The binder, an antibody Fv, covered one face of a winged helix-turn-helix domain-containing protein from Pseudomonadota. That surface comprised a helix with both hydrophobic and positively charged side chains, the loop and strand following it, and the nearby N-terminus.

Target sequence: MPTAEAVLKRAGKPLRVREIVERAVAAGNLESAGSTPENTLSALLQRNISRLGAASKFKKVGPGLYQLRGRD

Starting design: VH: QVQLQESGPGLVKPSETLSLTCTVSGYSYGSSNAWGWIRQPPGKGLEWIGSISYDGRTNYNPSLKTRVTISVDTSKNQFSLKLSSVTAADTAVYYCARLSELEDWRLGFYSLANDIWGQGTMVTVSS VL: QSALTQPPSASGSPGQSVTISCTGTSSDIGGDDFVSWYQQHPGKAPKLMIYEVSNRYSGVPDRFSGSKSGNTASLTVSGLQAEDEADYYCSSVIDTDTDVFGGGTKLTVL

Predicted starting complex, target first:
């Protein structure tokens, strides 16, 4: 299961992109060395939601704030 | 196996509307996808036209946006392209393609790419 | 019109390596990692080879590799084989909502 999906599933609530990255790093699923993963994840989420609409696993619920689209 | 097949008239008169349908077969539940149109004038490169999600969210190439409508009919597993006011510059092979979620090994996140394409259909704009 | 610039042609001998460049701007290649590469044999539909700069699509041999530096993405084909002779297109995304393609590169295996 991709890192962002797993973090949001475990949280069960909306998270900001920074917090998604921080939780992924803390869980050992993402290295924090030298990159800007927040910007990369933000771009990935925005494109996914923009292109997939209701087929996206993700939902934007505020500026920089994302959750899973109610999957169980 | 998901397969895409373009269909529609191969000849369209100038100023009329080009209309194509893509039929999706080999349905795959649980996949996060969108559906797109790409064209290629003879001997030239690829040009993205636009995409649509199953719930009707569209994204269009800004250079074509005023003339393009992409629609989806989920009951028929089809999506369509209408391009209005065509000229000879619209002569091309038209492809439909699936835009799919793919795992990104570098970041552990999802990416999107056009992984399945139709075989293409030639549309000529001529008097 | 292509927003991304590729050389119109490239060539190499069997067994050698060739690199095809794809140059854009900070608004596309330089701004994110949404770079893909497609192979197209004559009369055929394009086939996805590389996505997200460097990820090989399922079934693509590891002699195909991708990279990016600044506003330029690169496709490297090593161990050239006759079947690699084809047109190659890069693609990227402006912002999050507009796909763009390069003009294409005809790769000839000598």
């Amino acid at each position: 299961m991709p890192t962002a999906e797993a973090v949001l599933k475990r949280a069960g609530k909306p998270l900001r992109v920074r917090e998604i990255v921080e939780r992924a790093v803390a869980a050992g699923n993402l290295e924090s060395a030298g990159s800007t993963p927040e910007n990369t994840l933000s771009a990935l989420l925005q494109r996914n939601i923009s292109r997939l609409g209701a087929a996206s696993k993700f939902k934007k619920v505020g500026p920089g704030l994302y959750q899973l689209r109610g999957r169980d | 196996q998901v397969q895409l097949q373009e269909s529609g008239p191969g000849l369209v008169k100038p100023s009329e509307t080009l209309s194509l349908t893509c039929t999706v077969s080999g349905y795959s539940y649980g996949s996060s996808n969108a559906w797109g149109w790409i064209r290629q004038p003879p001997g030239k490169g690829l040009e993205w036209i636009g995409s649509i999600s199953y719930d009707g969210r569209t994204n269009y190439n800004p250079s074509l946006k005023t003339r393009v409508t992409i629609s989806v009919d989920t009951s028929k597993n089809q999506f369509s392209l209408k391009l209005s006011s065509v000229t000879a510059a619209d002569t091309a092979v038209y492809y439909c393609a699936r835009l799919s979620e793919l795992e990104d090994w570098r970041l552990g996140f999802y990416s999107l790419a056009n992984d399945i394409w139709g075989q293409g259909t030639m549309v000529t704009v001529s008097s | 019109q292509s927003a991304l610039t590729q050389p119109p042609s490239a060539s190499g001998s069997p067994g050698q390596s060739v690199t095809i460049s794809c140059t854009g701007t900070s608004s596309d290649i330089g701004g994110d990692d949404f770079v893909s590469w497609y192979q197209q044999h004559p009369g055929k539909a394009p086939k996805l080879m590389i996505y997200e700069v460097s990820n090989r699509y399922s079934g693509v041999p590891d002699r195909f590799s991708g990279s990016k530096s600044g506003n330029t993405a690169s496709l490297t084909v090593s161990g050239l084989q006759a079947e690699d002779e084809a047109d190659y297109y890069c693609s990227s995304v402006i912002d999050t909502d507009t796909d763009v393609f390069g003009g294409g590169t005809k790769l000839t295996v000598l």

All structures and binding outcomes described here came from computer prediction, and none was measured. Numbering runs sequentially along each chain. Binder residues are marked heavy or light, and unmarked residues are the target's. Each trial added mutations to the best design so far, called the template.

Trial 1 made heavy Y54S, heavy Y110T and light T96D, and the modelled interaction got weaker. Heavy Y110 had lain against P2, K57 and F58 and hydrogen-bonded to E5, whereas threonine only grazed the target. Heavy S54 gave up the tyrosine's packing on A54 and A55. Losing two rings probably outweighed the contacts light D96 gained with Q46 and R51.

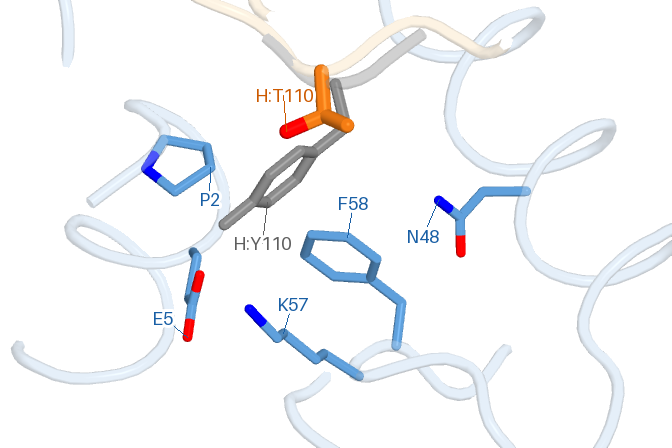
Heavy Y110T near target P2, E5, K57 and F58, with the old side chain gray, the new one orange and target residues blue. In every panel, a dashed line is a polar contact in that particular model; a bond that most other predictions lack is treated as absent in the text.

Heavy N33V, heavy Y110F and light T96E, in trial 2, left the modelled interaction about the same. Heavy F110 lost the E5 hydrogen bond and the K57 contact but packed on P2, N48 and F58, suggesting that the ring mattered more than its hydroxyl. Light E96 added contact with A43, and heavy V33 stayed peripheral.

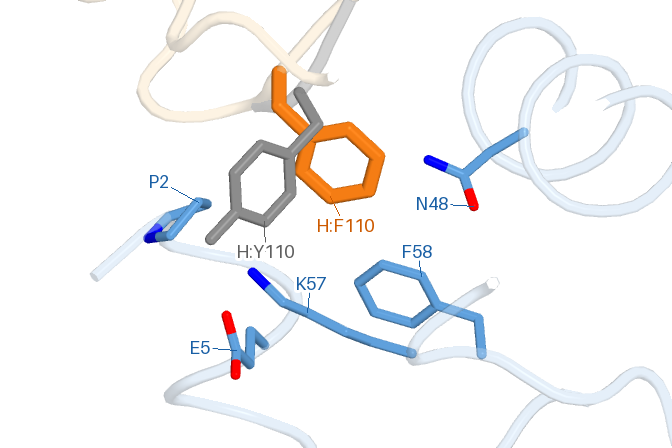
Heavy Y110F among target P2, E5, N48, K57 and F58.

Trial 3 combined heavy Y54E, heavy D55S, heavy F109M and light D99N. The modelled interaction became much weaker, with no reliable pose to inspect. In the template, heavy F109 had packed against T3, A4, L41 and L44, and light D99 had formed salt bridges with R47 and R51. Losing either the ring or the charge could have been costly.

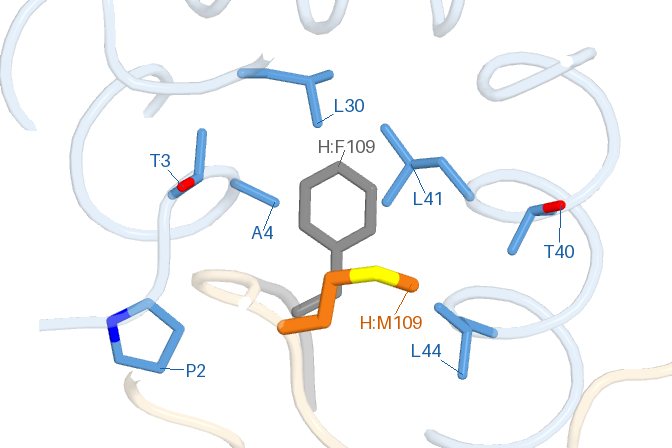
Heavy F109M, laid onto the template's pose, near target T3, A4, L41 and L44.

With heavy S53A, heavy F109Q, heavy L112R and light E52R in trial 4, the modelled interaction weakened sharply, and the binder could not be placed confidently. Glutamine brought a polar group to a largely hydrophobic patch. Heavy L112 had rested on R47, R51 and L52, so an arginine there may have been repelled.

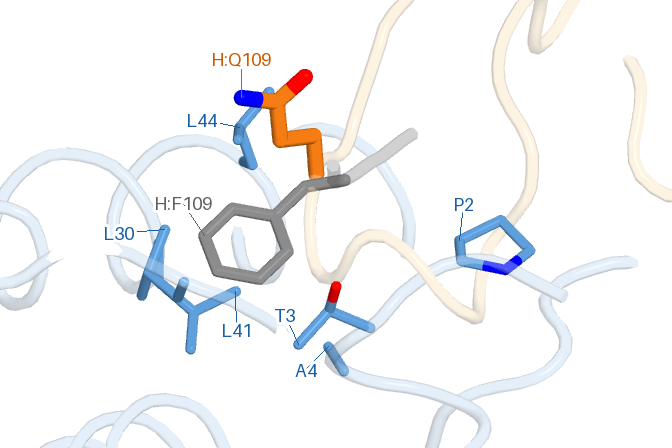
Heavy F109Q, overlaid on the template's pose, beside target A4, L41 and L44.

Trial 5 introduced heavy Y54F, light F34I, light T96R and light D99N, giving a much weaker modelled interaction. Light I34 kept A43 and L44 but no longer reached R47, and light R96 also left that arginine. Light N99 replaced two salt bridges with one hydrogen bond to R47, while heavy F54 made no lasting contact. The weakened hold on the arginines was a plausible cause.

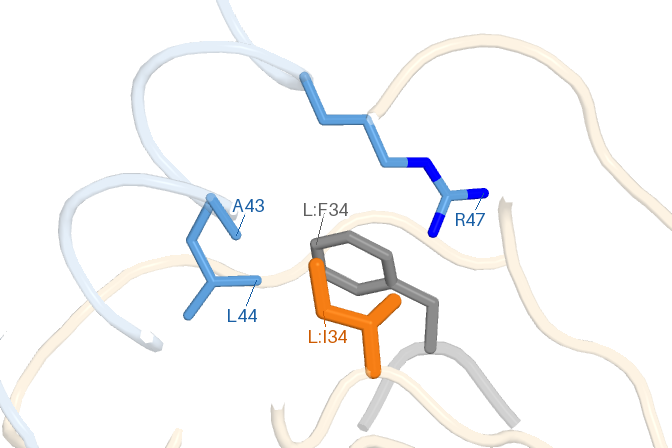
Light F34I facing target A43, L44 and R47.

In trial 6, heavy S51A, heavy S53A, heavy N59E and light T96I made the modelled interaction weaker. Heavy E59 gained a salt bridge with R51 but lost the asparagine's hydrogen bond to the S50 backbone. Both alanines packed on the target, and light I96 added contact with Q46. Despite a few losses elsewhere, the contacts did not clearly explain the decline.

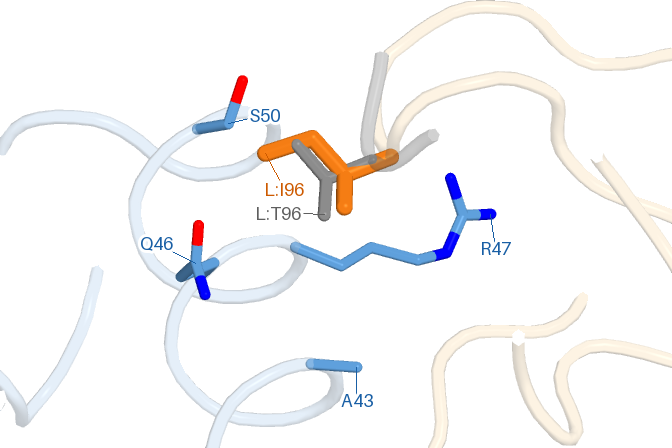
Light T96I beside target Q46, R47 and S50.

Heavy L99E, light E52Y, light T96H and light D99W followed in trial 7, and the modelled interaction was far weaker. No trustworthy pose emerged. Tryptophan put a bulky, neutral ring where light D99 had paired with both arginines, and the glutamate replacing heavy L99, which had packed on R51, evidently did not rescue the combination.

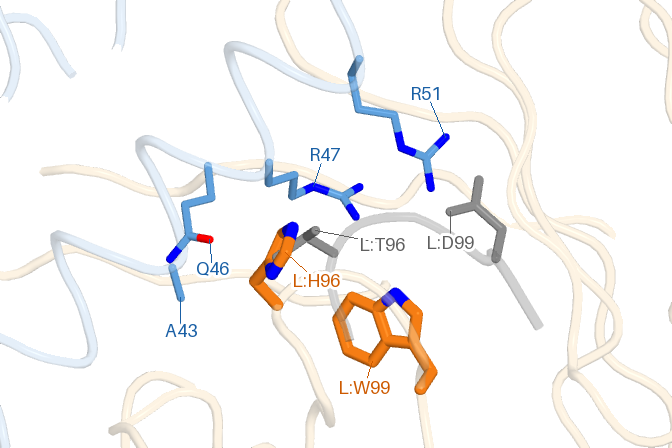
Light T96H and light D99W near target Q46, R47 and R51.

Trial 8 tested heavy S32R, heavy S53H and heavy Y54S. The modelled interaction weakened greatly, leaving the pose uncertain. Heavy S32 had hydrogen-bonded to K57 and the A55 backbone, and heavy S53 had sat against L52. Larger side chains may have crowded this loop, with the arginine also facing a like charge on K57.

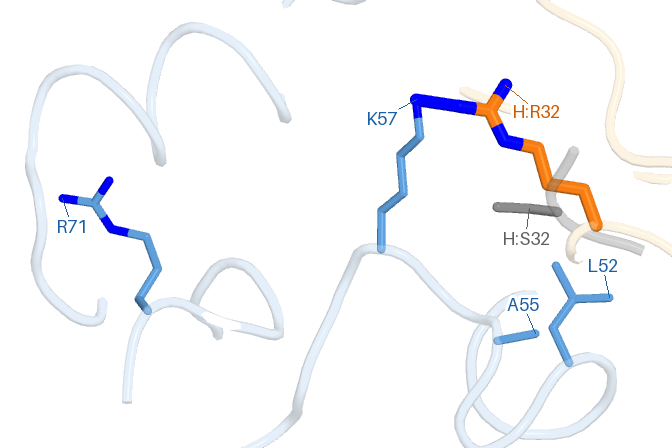
Heavy S32R near target L52, A55 and K57.

Trial 9 brought heavy S32N, heavy D55S, heavy R57K and heavy S111G, and the modelled interaction got stronger. Heavy S55 hydrogen-bonded to the backbone of both L52 and A54, where aspartate had bonded only to A54. Heavy K57 bonded to the backbone of S50, a residue the arginine had merely packed against. The unchanged heavy S51 and heavy S53 gained bonds to R51 and the L52 backbone.

Meanwhile heavy N32 lost the serine's hydrogen bonds, heavy G111 made no stable contact, and heavy Y54 left the target. Small hydroxyl side chains suit exposed backbone, so the richer network may explain the gain, though no mutation was isolated. All four were carried forward.

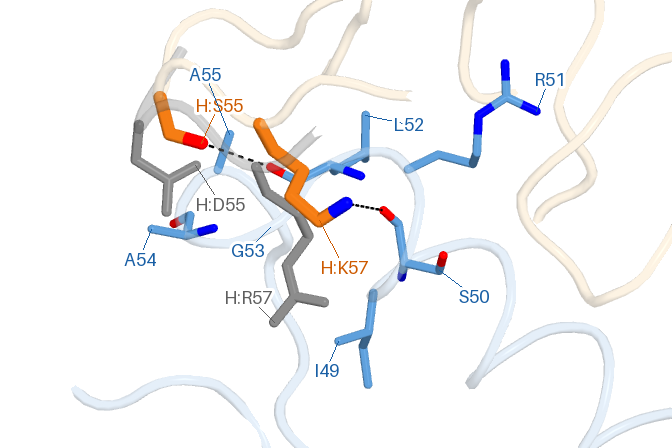
Heavy D55S and heavy R57K along target S50, L52, G53, A54 and A55.

Heavy L107F, light D33Y, light T96I and light D97R made up trial 10, in which the modelled interaction became far weaker and no dependable pose was found. Heavy L107 had fitted against T40 and L44, where a ring may have been too bulky. Isoleucine could not supply light T96's hydrogen bond to S50, and light R97 put positive charge near R51.

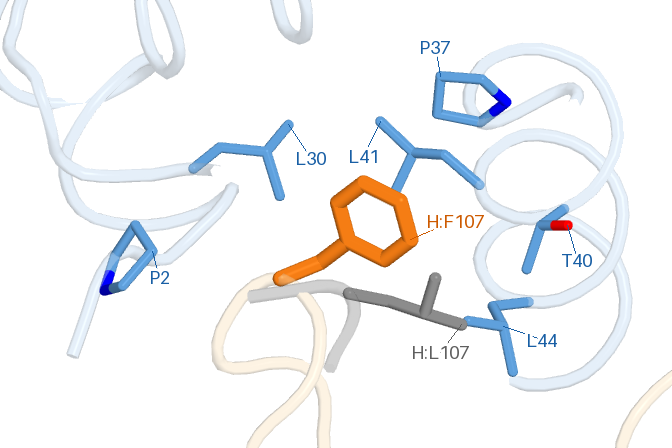
Heavy L107F beside target T40, L41 and L44.

Trial 11 made heavy W105S, light D32Y and light V93T, and the modelled interaction got stronger. Light V93 had only brushed R47, while threonine, similar in shape but bearing a hydroxyl, packed on it and formed a hydrogen bond. Light Y32 settled on A43, which aspartate had scarcely reached, and heavy S105 just grazed L30. The light-chain contacts plausibly outweighed heavy L112's lost backbone bond to R47. All three mutations entered the template.

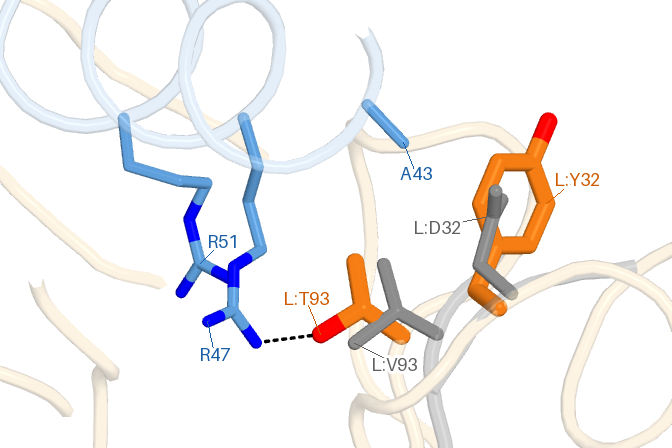
Light V93T and light D32Y near target A43, R47 and R51.

With heavy N32Y, heavy K57Y and heavy Y110G, trial 12 yielded a much weaker modelled interaction. Glycine gave up all of heavy Y110's contacts with P2, E5, K57 and F58. Heavy Y57 still touched S50 and G53 but lost the lysine's backbone hydrogen bond, and heavy S51 and heavy S55 each lost a bond too. Heavy Y32 stayed marginal, so the damage probably lay at the other two sites.

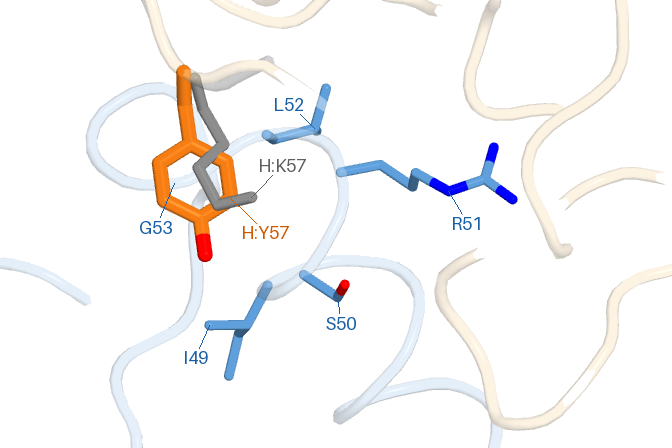
Heavy K57Y alongside target S50, L52 and G53.

Trial 13 paired heavy S51K and heavy S53P with light Y32L and light D33S. The modelled interaction was far weaker, with no convincing placement. The two heavy-chain serines had bonded to R51 and the L52 backbone. Lysine would have set a positive charge beside the arginine, and proline has no hydrogen-bond donor.

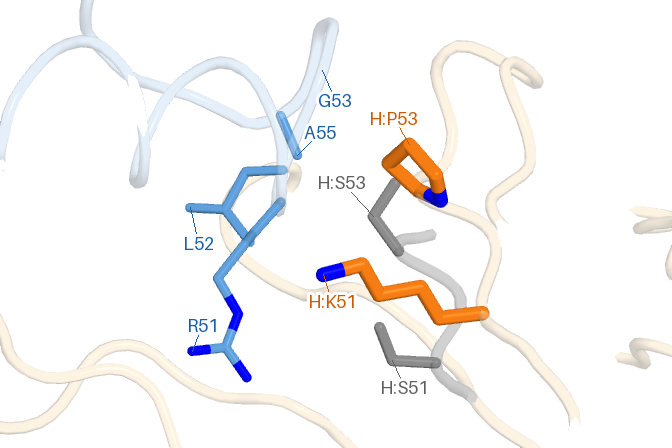
Heavy S53P and heavy S51K near target R51, L52 and G53.

After heavy N33V, heavy Y54S and heavy N114Y in trial 14, the modelled interaction was essentially unchanged. Heavy V33 remained at the edge of L52, and heavy Y54 no longer had steady contacts to lose. Heavy Y114 gained a hydrogen bond to R51, perhaps offset by losses elsewhere, including light D97's bond to S50. The template was retained.

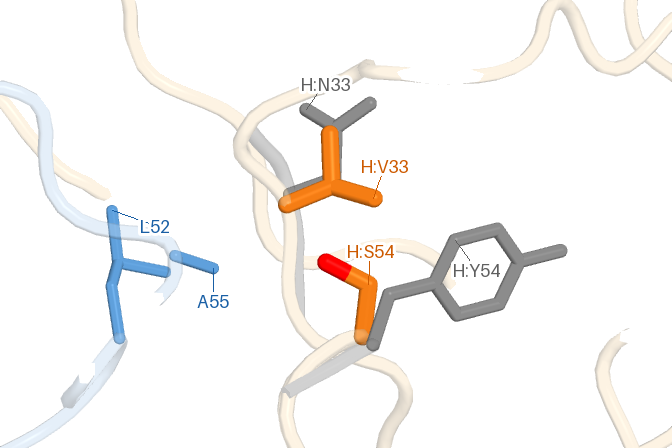
Heavy N33V and heavy Y54S near target L52 and A55.

Trial 15 applied heavy S51R, heavy K57V and heavy F109I, which weakened the modelled interaction greatly and left no credible pose. Heavy F109 had by then spanned L41, L44, L45, N48 and F58, a patch isoleucine may have been too small to fill. The other mutations removed side chains bonded to R51 and the S50 backbone.

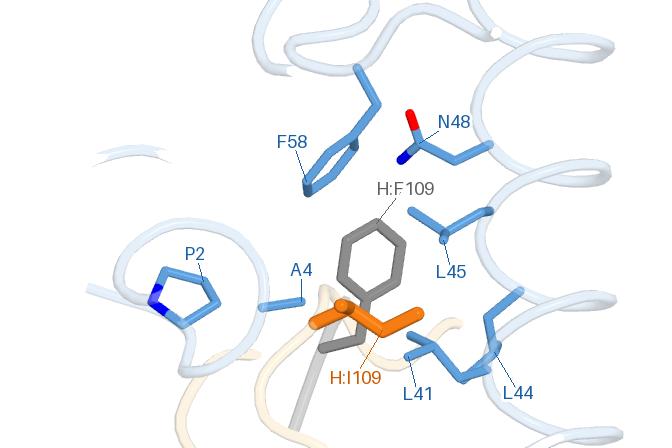
Heavy F109I among target L41, L44, L45, N48 and F58.

In trial 16, heavy N33R, heavy F109Y, heavy Y110F and light E52Q produced a much weaker modelled interaction. Heavy Y109 bonded to the P37 backbone but left L45, N48 and F58, as though its hydroxyl had drawn the ring aside. Heavy F110 lost P2, E5 and K57, light Q52 lost the glutamate's salt bridge with R47, and heavy R33 remained peripheral. Since heavy Y110F had been tolerated in trial 2, its companions or the altered template were likely involved.

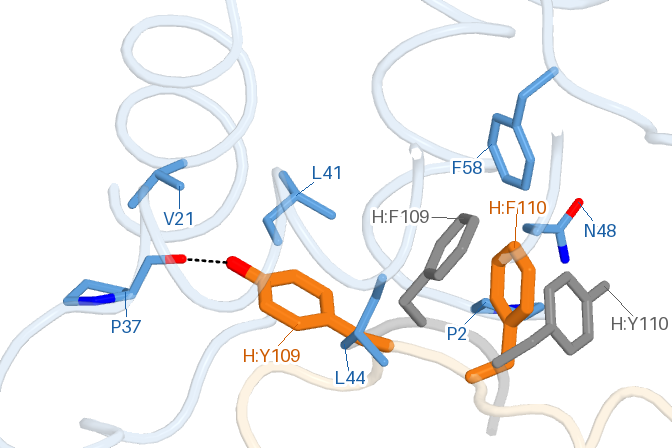
Heavy Y110F and heavy F109Y near target P2, P37, L41, L44 and F58.

The best design overall came from trial 11 and carried heavy S32N, heavy D55S, heavy R57K, heavy W105S, heavy S111G, light D32Y and light V93T. Its modelled interaction was far stronger than the starting design's, with a confidently predicted interface.

Final design: VH: QVQLQESGPGLVKPSETLSLTCTVSGYSYGSNNAWGWIRQPPGKGLEWIGSISYSGKTNYNPSLKTRVTISVDTSKNQFSLKLSSVTAADTAVYYCARLSELEDSRLGFYGLANDIWGQGTMVTVSS VL: QSALTQPPSASGSPGQSVTISCTGTSSDIGGYDFVSWYQQHPGKAPKLMIYEVSNRYSGVPDRFSGSKSGNTASLTVSGLQAEDEADYYCSSTIDTDTDVFGGGTKLTVL

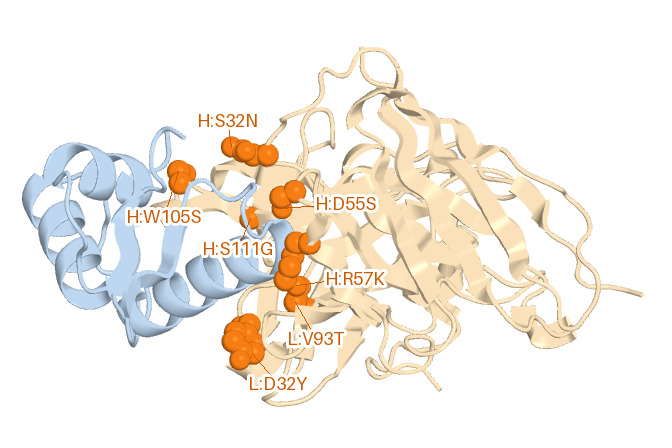
The final complex, with the target pale blue, the binder pale orange and side chains that differ from the start as orange spheres.

Because mutations always came in groups, the preferences at single positions remained inferences. The predictions favored phenylalanine at heavy 109 for the hydrophobic patch around L41, L44 and L45, and an aromatic ring at heavy 110 against P2 and F58. Around R47 and R51, they favored acids at light 52 and 99, a ring at light 34 and threonine at light 93, with tyrosine at light 32 covering nearby A43. From S50 to A55, they favored hydrogen bonding through serines at heavy 51, 53 and 55 and lysine at heavy 57. They disfavored combinations that replaced heavy F109, stripped the ring from heavy 110, neutralized light D99, crowded heavy 51 or 53, or brought positive charge close to the target's two interface arginines.